# Reading the interface of a peptide deformylase minibinder

The target is bacterial peptide deformylase, the enzyme that removes the formyl group from newly made proteins. The site spans helices, strands and loops, mixing hydrophobic side chains with polar and acidic ones.

Target sequence: MAVLPIVVWPDARLRQETRRVEQVDDAVRDLYRNLVDTMYSLNGLGIAAVQIGDPTQMFIVEPALAGRDANDEPVAFINPEVVWTSEDSDKSEEGCLSFPGIYVQVDRPAKARVRALGIDGEIFEVEAEGLFARCLLHENDHLTGKLLVDFVGPLKRQMIRRKLNRQHGSEPNAA

Starting binder, 72 residues: NQEEMIRERFDEIMRAVDPESGSGMSDEEILRKAEALVKFLKKEATRRGFTGEEVQILKILLDVKRKLKAKQ

Computed backbone of the complex, before any changes:
Amino acid sequence: MAVLPIVVWPDARLRQETRRVEQVDDAVRDLYRNLVDTMYSLNGLGIAAVQIGDPTQMFIVEPALAGRDANDEPVAFINPEVVWTSEDSDKSEEGCLSFPGIYVQVDRPAKARVRALGIDGEIFEVEAEGLFARCLLHENDHLTGKLLVDFVGPLKRQMIRRKLNRQHGSEPNAA
Amino acid sequence: NQEEMIRERFDEIMRAVDPESGSGMSDEEILRKAEALVKFLKKEATRRGFTGEEVQILKILLDVKRKLKAKQ
């Protein structure tokens, strides 16, 4: 199992279409273990497969976020569907492994219900609130190509682009 | 203020996990303090949302808990 490189914005792979999983086989279980290793190496609360360059419709979440013990296995959401969100929402800052050092204020529903396949291949449903709901909605956005920069205006997006370019050591992008 | 209190409690934990610090705090006490701060941060997130710094603090505390529990 391996820690894999994170795909960093504005890499086009972050917006690619994801593919549904037809069955949870050994390839999906291998991807799961790579996601776990990569998430923990970067102290992430969640990670989507597309962030390691794999277009599989899957993300995982830190077990403590879901109310489980921190030493439990991370919770996999395969082919997730947001089946309900609350009308009330709140604002909070969000970070993302694909935007290192960047935090964006994001308005999201306060609660969500998500249905998915688990790593055991069984359908399950969770009701989430607070940080758990925010994390689920954040990771689900990745599976539809929606990114943190989609919540900010053009000026702030350009500032983010410049900041990430400086970290990369490449020439500043004037766009 | 609350932000200052969170930072002070976090710094205490981070000093305690640093083997170079010589804090003397046991792994059991570090784990207990980390768990208490995680619980407090989760409650505050539900009430008012997080800052980016508080999200980062939460991530680090969860890693500390995981590593300390793995030693047991």

All structures and binding effects here are computed rather than measured, so they may be mistaken. Each step mutates the running best, initially the starting binder. Residues belong to the binder unless marked as the target's.

## Helix 3 and the preceding loop

Problem 1. If Q56M and R66P were the only differences from the running best, would predicted binding remain the same?

Solution. No, it would decrease. In helix 3, Q56 hydrogen-bonds to target Y103, while R66 lies against target Y40 and forms a salt bridge with target E62. The variant cannot be placed reliably. Proline may distort the helix, but either mutation could be responsible.

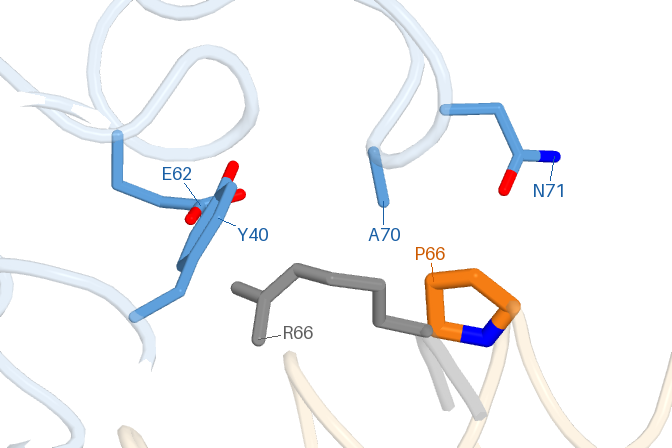
R66P near target Y40, E62, A70 and N71, with the old side chain gray, the new orange and target residues blue. Throughout, dashed lines are the polar contacts of just the one model drawn; a bond that most other predictions lack is treated as absent in the text.

Problem 2. Do T51I and K59L reduce the binder's predicted affinity?

Solution. Yes, they reduce it. Loop residue T51 only grazes target E93, whereas K59 in helix 3 rests against target N43 and L45. Both become hydrophobic, and without a dependable model their effects cannot be separated.

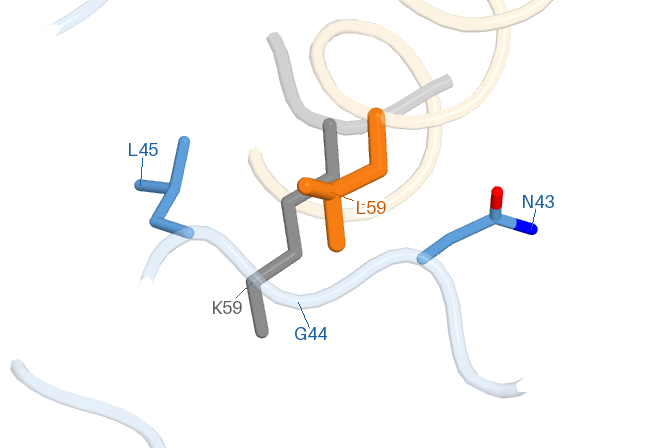
K59L beside target N43, G44 and L45.

Problem 3. Say we engineer V55L and L62D into helix 3. Gain, loss, or no real change in predicted binding?

Solution. Loss. V55 brushes target L45 and E93, and L62 leans on target E62. The new contacts are uncertain, though aspartate beside that glutamate could bring charge repulsion.

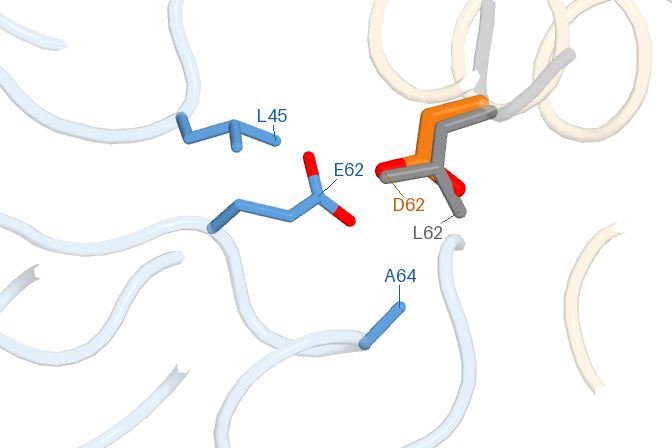
L62D, overlaid on the earlier design's pose, with target L45, E62 and A64.

## Helix 2 and the loop

Problem 4. Describe the predicted binding consequence of K42L with F50L.

Solution. Improvement, and a large one; this becomes the running best. In helix 2, K42's hydrogen bond to the backbone of target A64 gives way to leucine packing against that alanine, plausibly a good hydrophobic match. In the loop, L50 keeps the backbone hydrogen bond to target S92 but loses F50's contact with target L131. T46 also gains contact with target E129. Neither mutation can take sole credit.

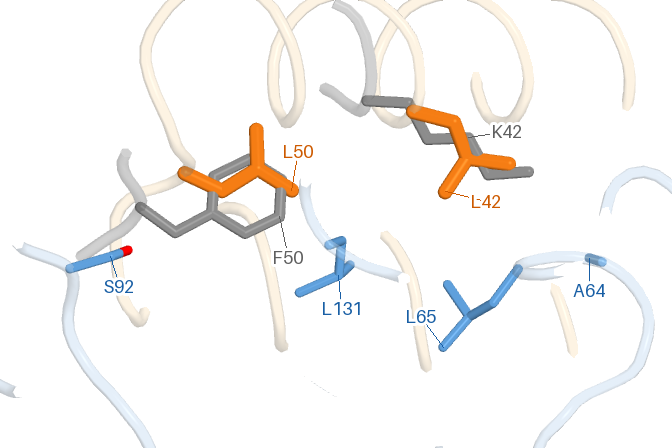
F50L and K42L with target A64, L65, S92 and L131.

## The later turns of helix 3

Problem 5. Would the R66T variant be expected to bind more weakly than the running best, or more strongly?

Solution. Much more weakly, most likely. No convincing complex emerges. Short, uncharged threonine probably cannot replace arginine against target Y40 and E62.

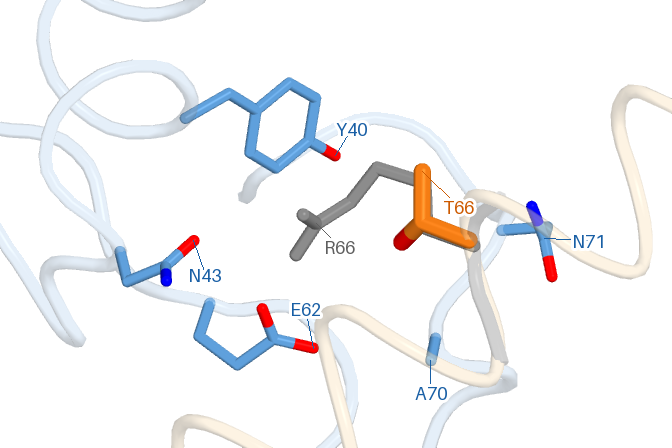
R66T, overlaid on the earlier design's pose, with target Y40, N43, E62, A70 and N71.

Problem 6. Might the K59F variant be expected to bind more poorly?

Solution. Yes, far poorer binding is expected. K59 lies along target L45, and the variant's placement is unresolved. A rigid ring may fit badly where flexible lysine can touch leucine while keeping its charge in water.

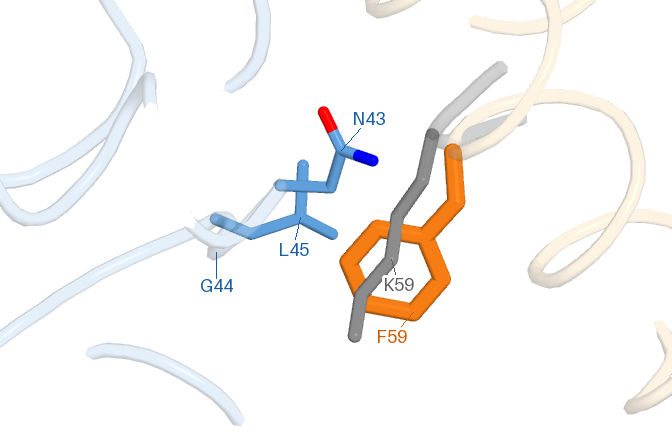
K59F beside target N43, G44 and L45.

Problem 7. If R66A were the only difference, would predicted binding remain the same?

Solution. No, it would fall sharply. The modelled arrangement is unreliable. Alanine suits helices, so the likely cost is losing arginine's reach toward target Y40 and E62.

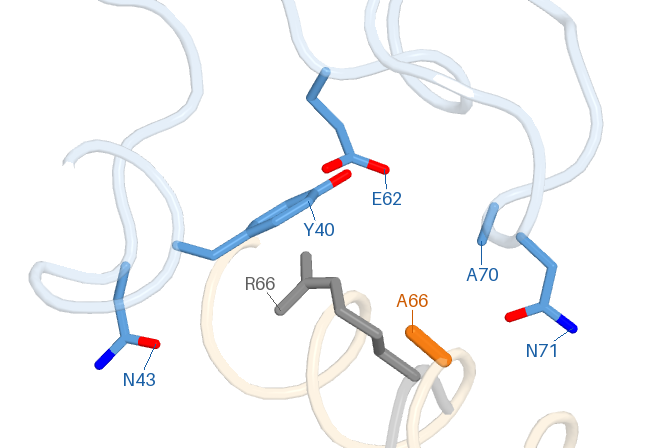
R66A with target Y40, N43, E62, A70 and N71.

Problem 8. Do K59L and D63Y reduce predicted affinity?

Solution. Yes, greatly. K59 meets target L45, and D63, a turn along, meets target N43. Branched leucine or bulky tyrosine may fit this target loop poorly, but no trustworthy structure shows which.

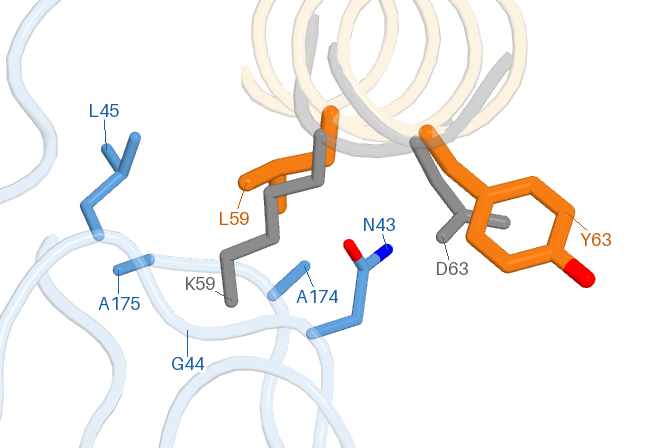
K59L and D63Y with target N43, G44, L45, A174 and A175.

## Across helices 2 and 3

Problem 9. Say we engineer L42V into helix 2. Gain, loss, or no real change in predicted binding?

Solution. Loss. Both side chains touch target A64, so the contacts do not explain it. Valine's shorter reach or lower helix propensity may matter.

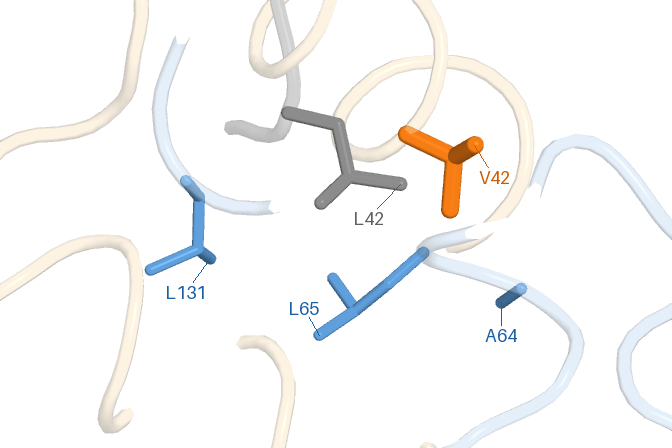
L42V with target A64, L65 and L131.

Problem 10. Describe the predicted binding consequence of V55L.

Solution. Improvement, so L55 is carried forward. Valine only skims target L45, while leucine reaches from helix 3 to target Y103 and L131, probably burying more hydrophobic surface. This casts suspicion on L62D in step 3, although the background differs.

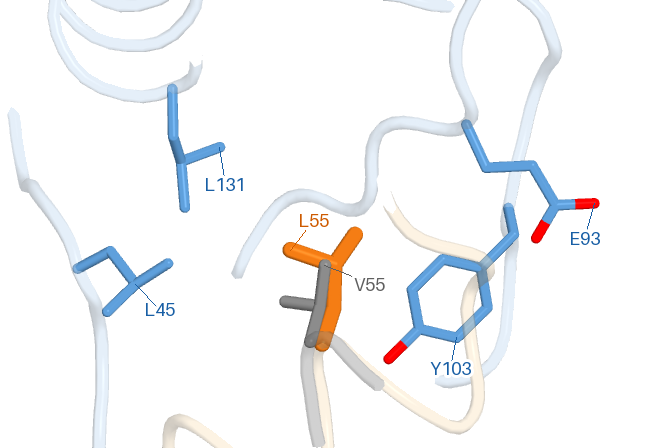
V55L among target L45, E93, Y103 and L131.

Problem 11. Would the R66I variant be predicted to bind more weakly than the running best, or more strongly?

Solution. Far more weakly, most likely. Isoleucine still touches target Y40, but the salt bridge to target E62 disappears, as does D63's contact with target N43. Hydrophobic contact alone seems insufficient here.

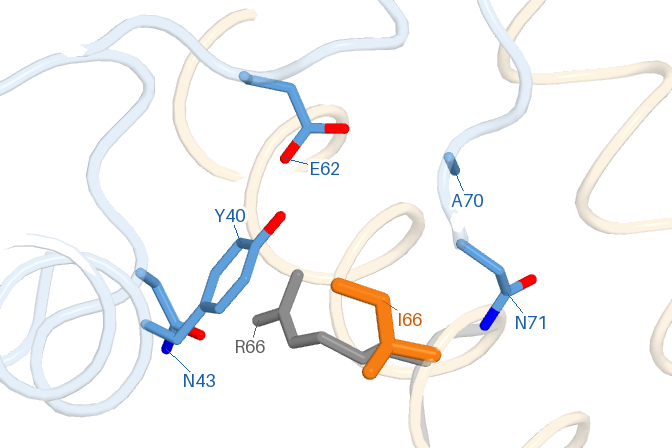
R66I with target Y40, N43, E62, A70 and N71.

Problem 12. Might L58I with D63Q, both in helix 3, be expected to bind more poorly?

Solution. No; it should bind better, and both mutations join the running best. Position 58 still grazes target L45 and L131, and position 63 still meets target N43. Elsewhere, L42 gains contact with target L131, L62 reaches target A64, and L50 forms a hydrogen bond with target E93 through their backbones, while K59 loses contact with target N43. A small resettling of the interface may explain the gain.

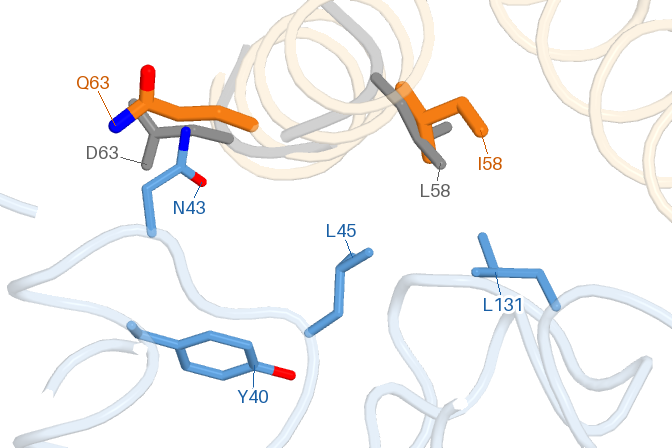
D63Q and L58I with target Y40, N43, L45 and L131.

Problem 13. If A45V and L55W were the only differences, would predicted binding remain the same?

Solution. No, it would drop steeply. A45 in helix 2 nestles against target G130 and L131, and L55 against target Y103 and L131. Enlarging both may crowd this patch, although the variant's geometry is uncertain.

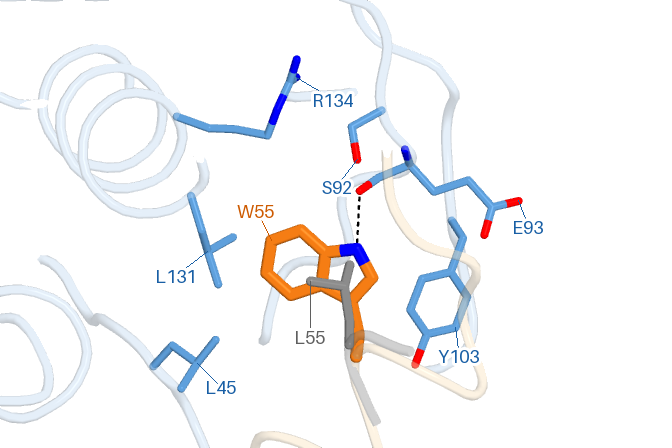
L55W among target L45, S92, E93, Y103, L131 and R134.

Problem 14. Do L55K and K59L reduce predicted affinity?

Solution. Yes, severely. The swap puts a charge where L55 meets target Y103 and L131, and removes the lysine beside target L45. Either could hurt, and no reliable complex is obtained.

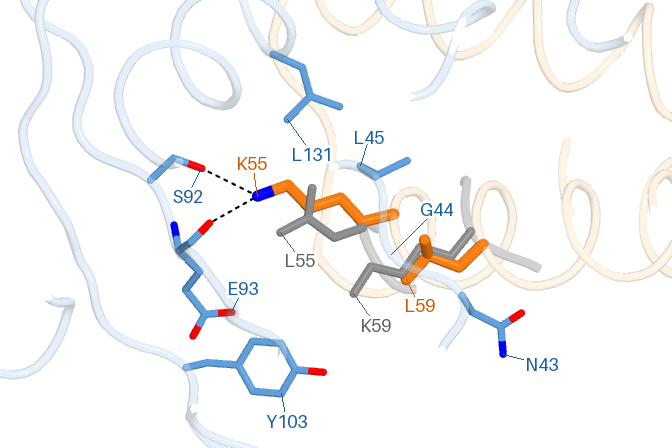
L55K and K59L with target N43, G44, L45, S92, E93, Y103 and L131.

## The edges of the interface

Problem 15. Say we engineer Q63D into the binder. Gain, loss, or no real change in predicted binding?

Solution. No real change, so Q63 stays. Both residues rest against target N43, where charge seems unimportant. Because this reversal leaves I58 in place, L58I probably accounts for the gain in step 12.

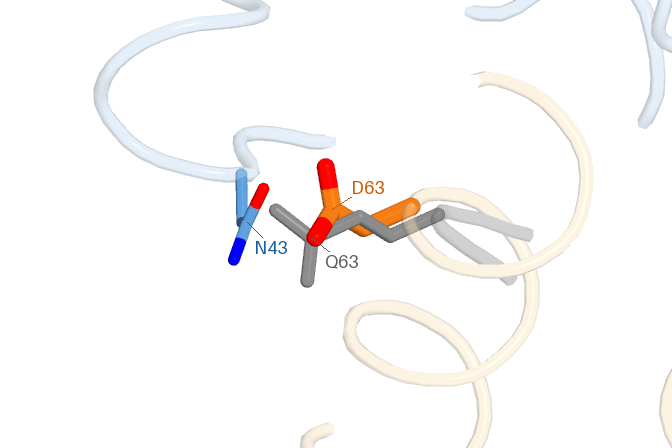
Q63D beside target N43.

Problem 16. Describe the predicted binding consequence of L50N with R66E.

Solution. Decline, and a large one. The binder sits differently. L50's backbone hydrogen bonds to target S92 and E93 vanish, leaving N50 without a stable partner. R66, which by now lies against target Y40 without its salt bridge, becomes a glutamate that merely brushes target N43. Repulsion from target E62 or a changed loop shape could contribute.

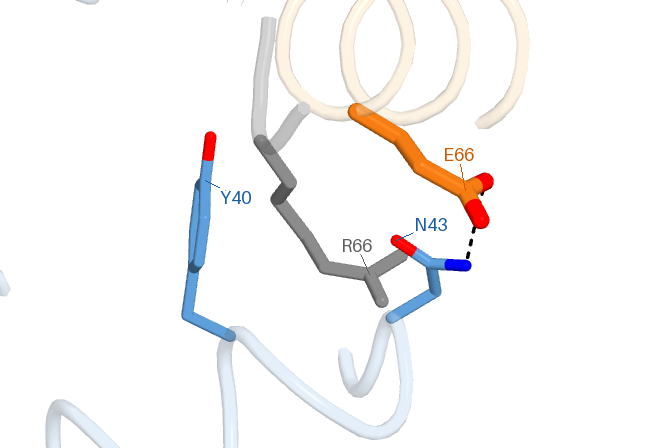
R66E with target Y40 and N43, the old binder overlaid on the new pose.

## The whole interface

The overall best comes from step 12. It carries K42L, F50L, V55L, L58I and D63Q, has a confidently modelled interface, and is predicted to bind far better than the start.

Final sequence: NQEEMIRERFDEIMRAVDPESGSGMSDEEILRKAEALVKFLLKEATRRGLTGEELQIIKILLQVKRKLKAKQ

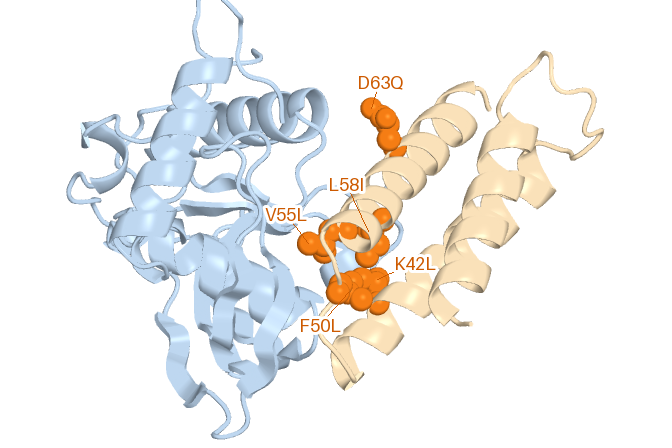
The final complex, with the target pale blue, the binder pale orange and side chains differing from the start as orange spheres.

The predictions favor modestly sized hydrophobic residues around target L131: leucine at binder positions 42 and 55, alanine at 45 and isoleucine at 58. The loop holds target S92 and E93 through the backbones of L50 and G52. Along helix 3, they favor lysine at 59 beside target L45, leucine at 62 beside target E62 and A64, and arginine at 66 against target Y40, while 63 accepts glutamine or aspartate.

Single mutations argue against valine at 42, phenylalanine at 59, and shorter, uncharged residues at 66. Paired mutations suggest, less firmly, avoiding extra bulk at 45 and 55, charge at 55, leucine at 59, and acidic side chains near target E62.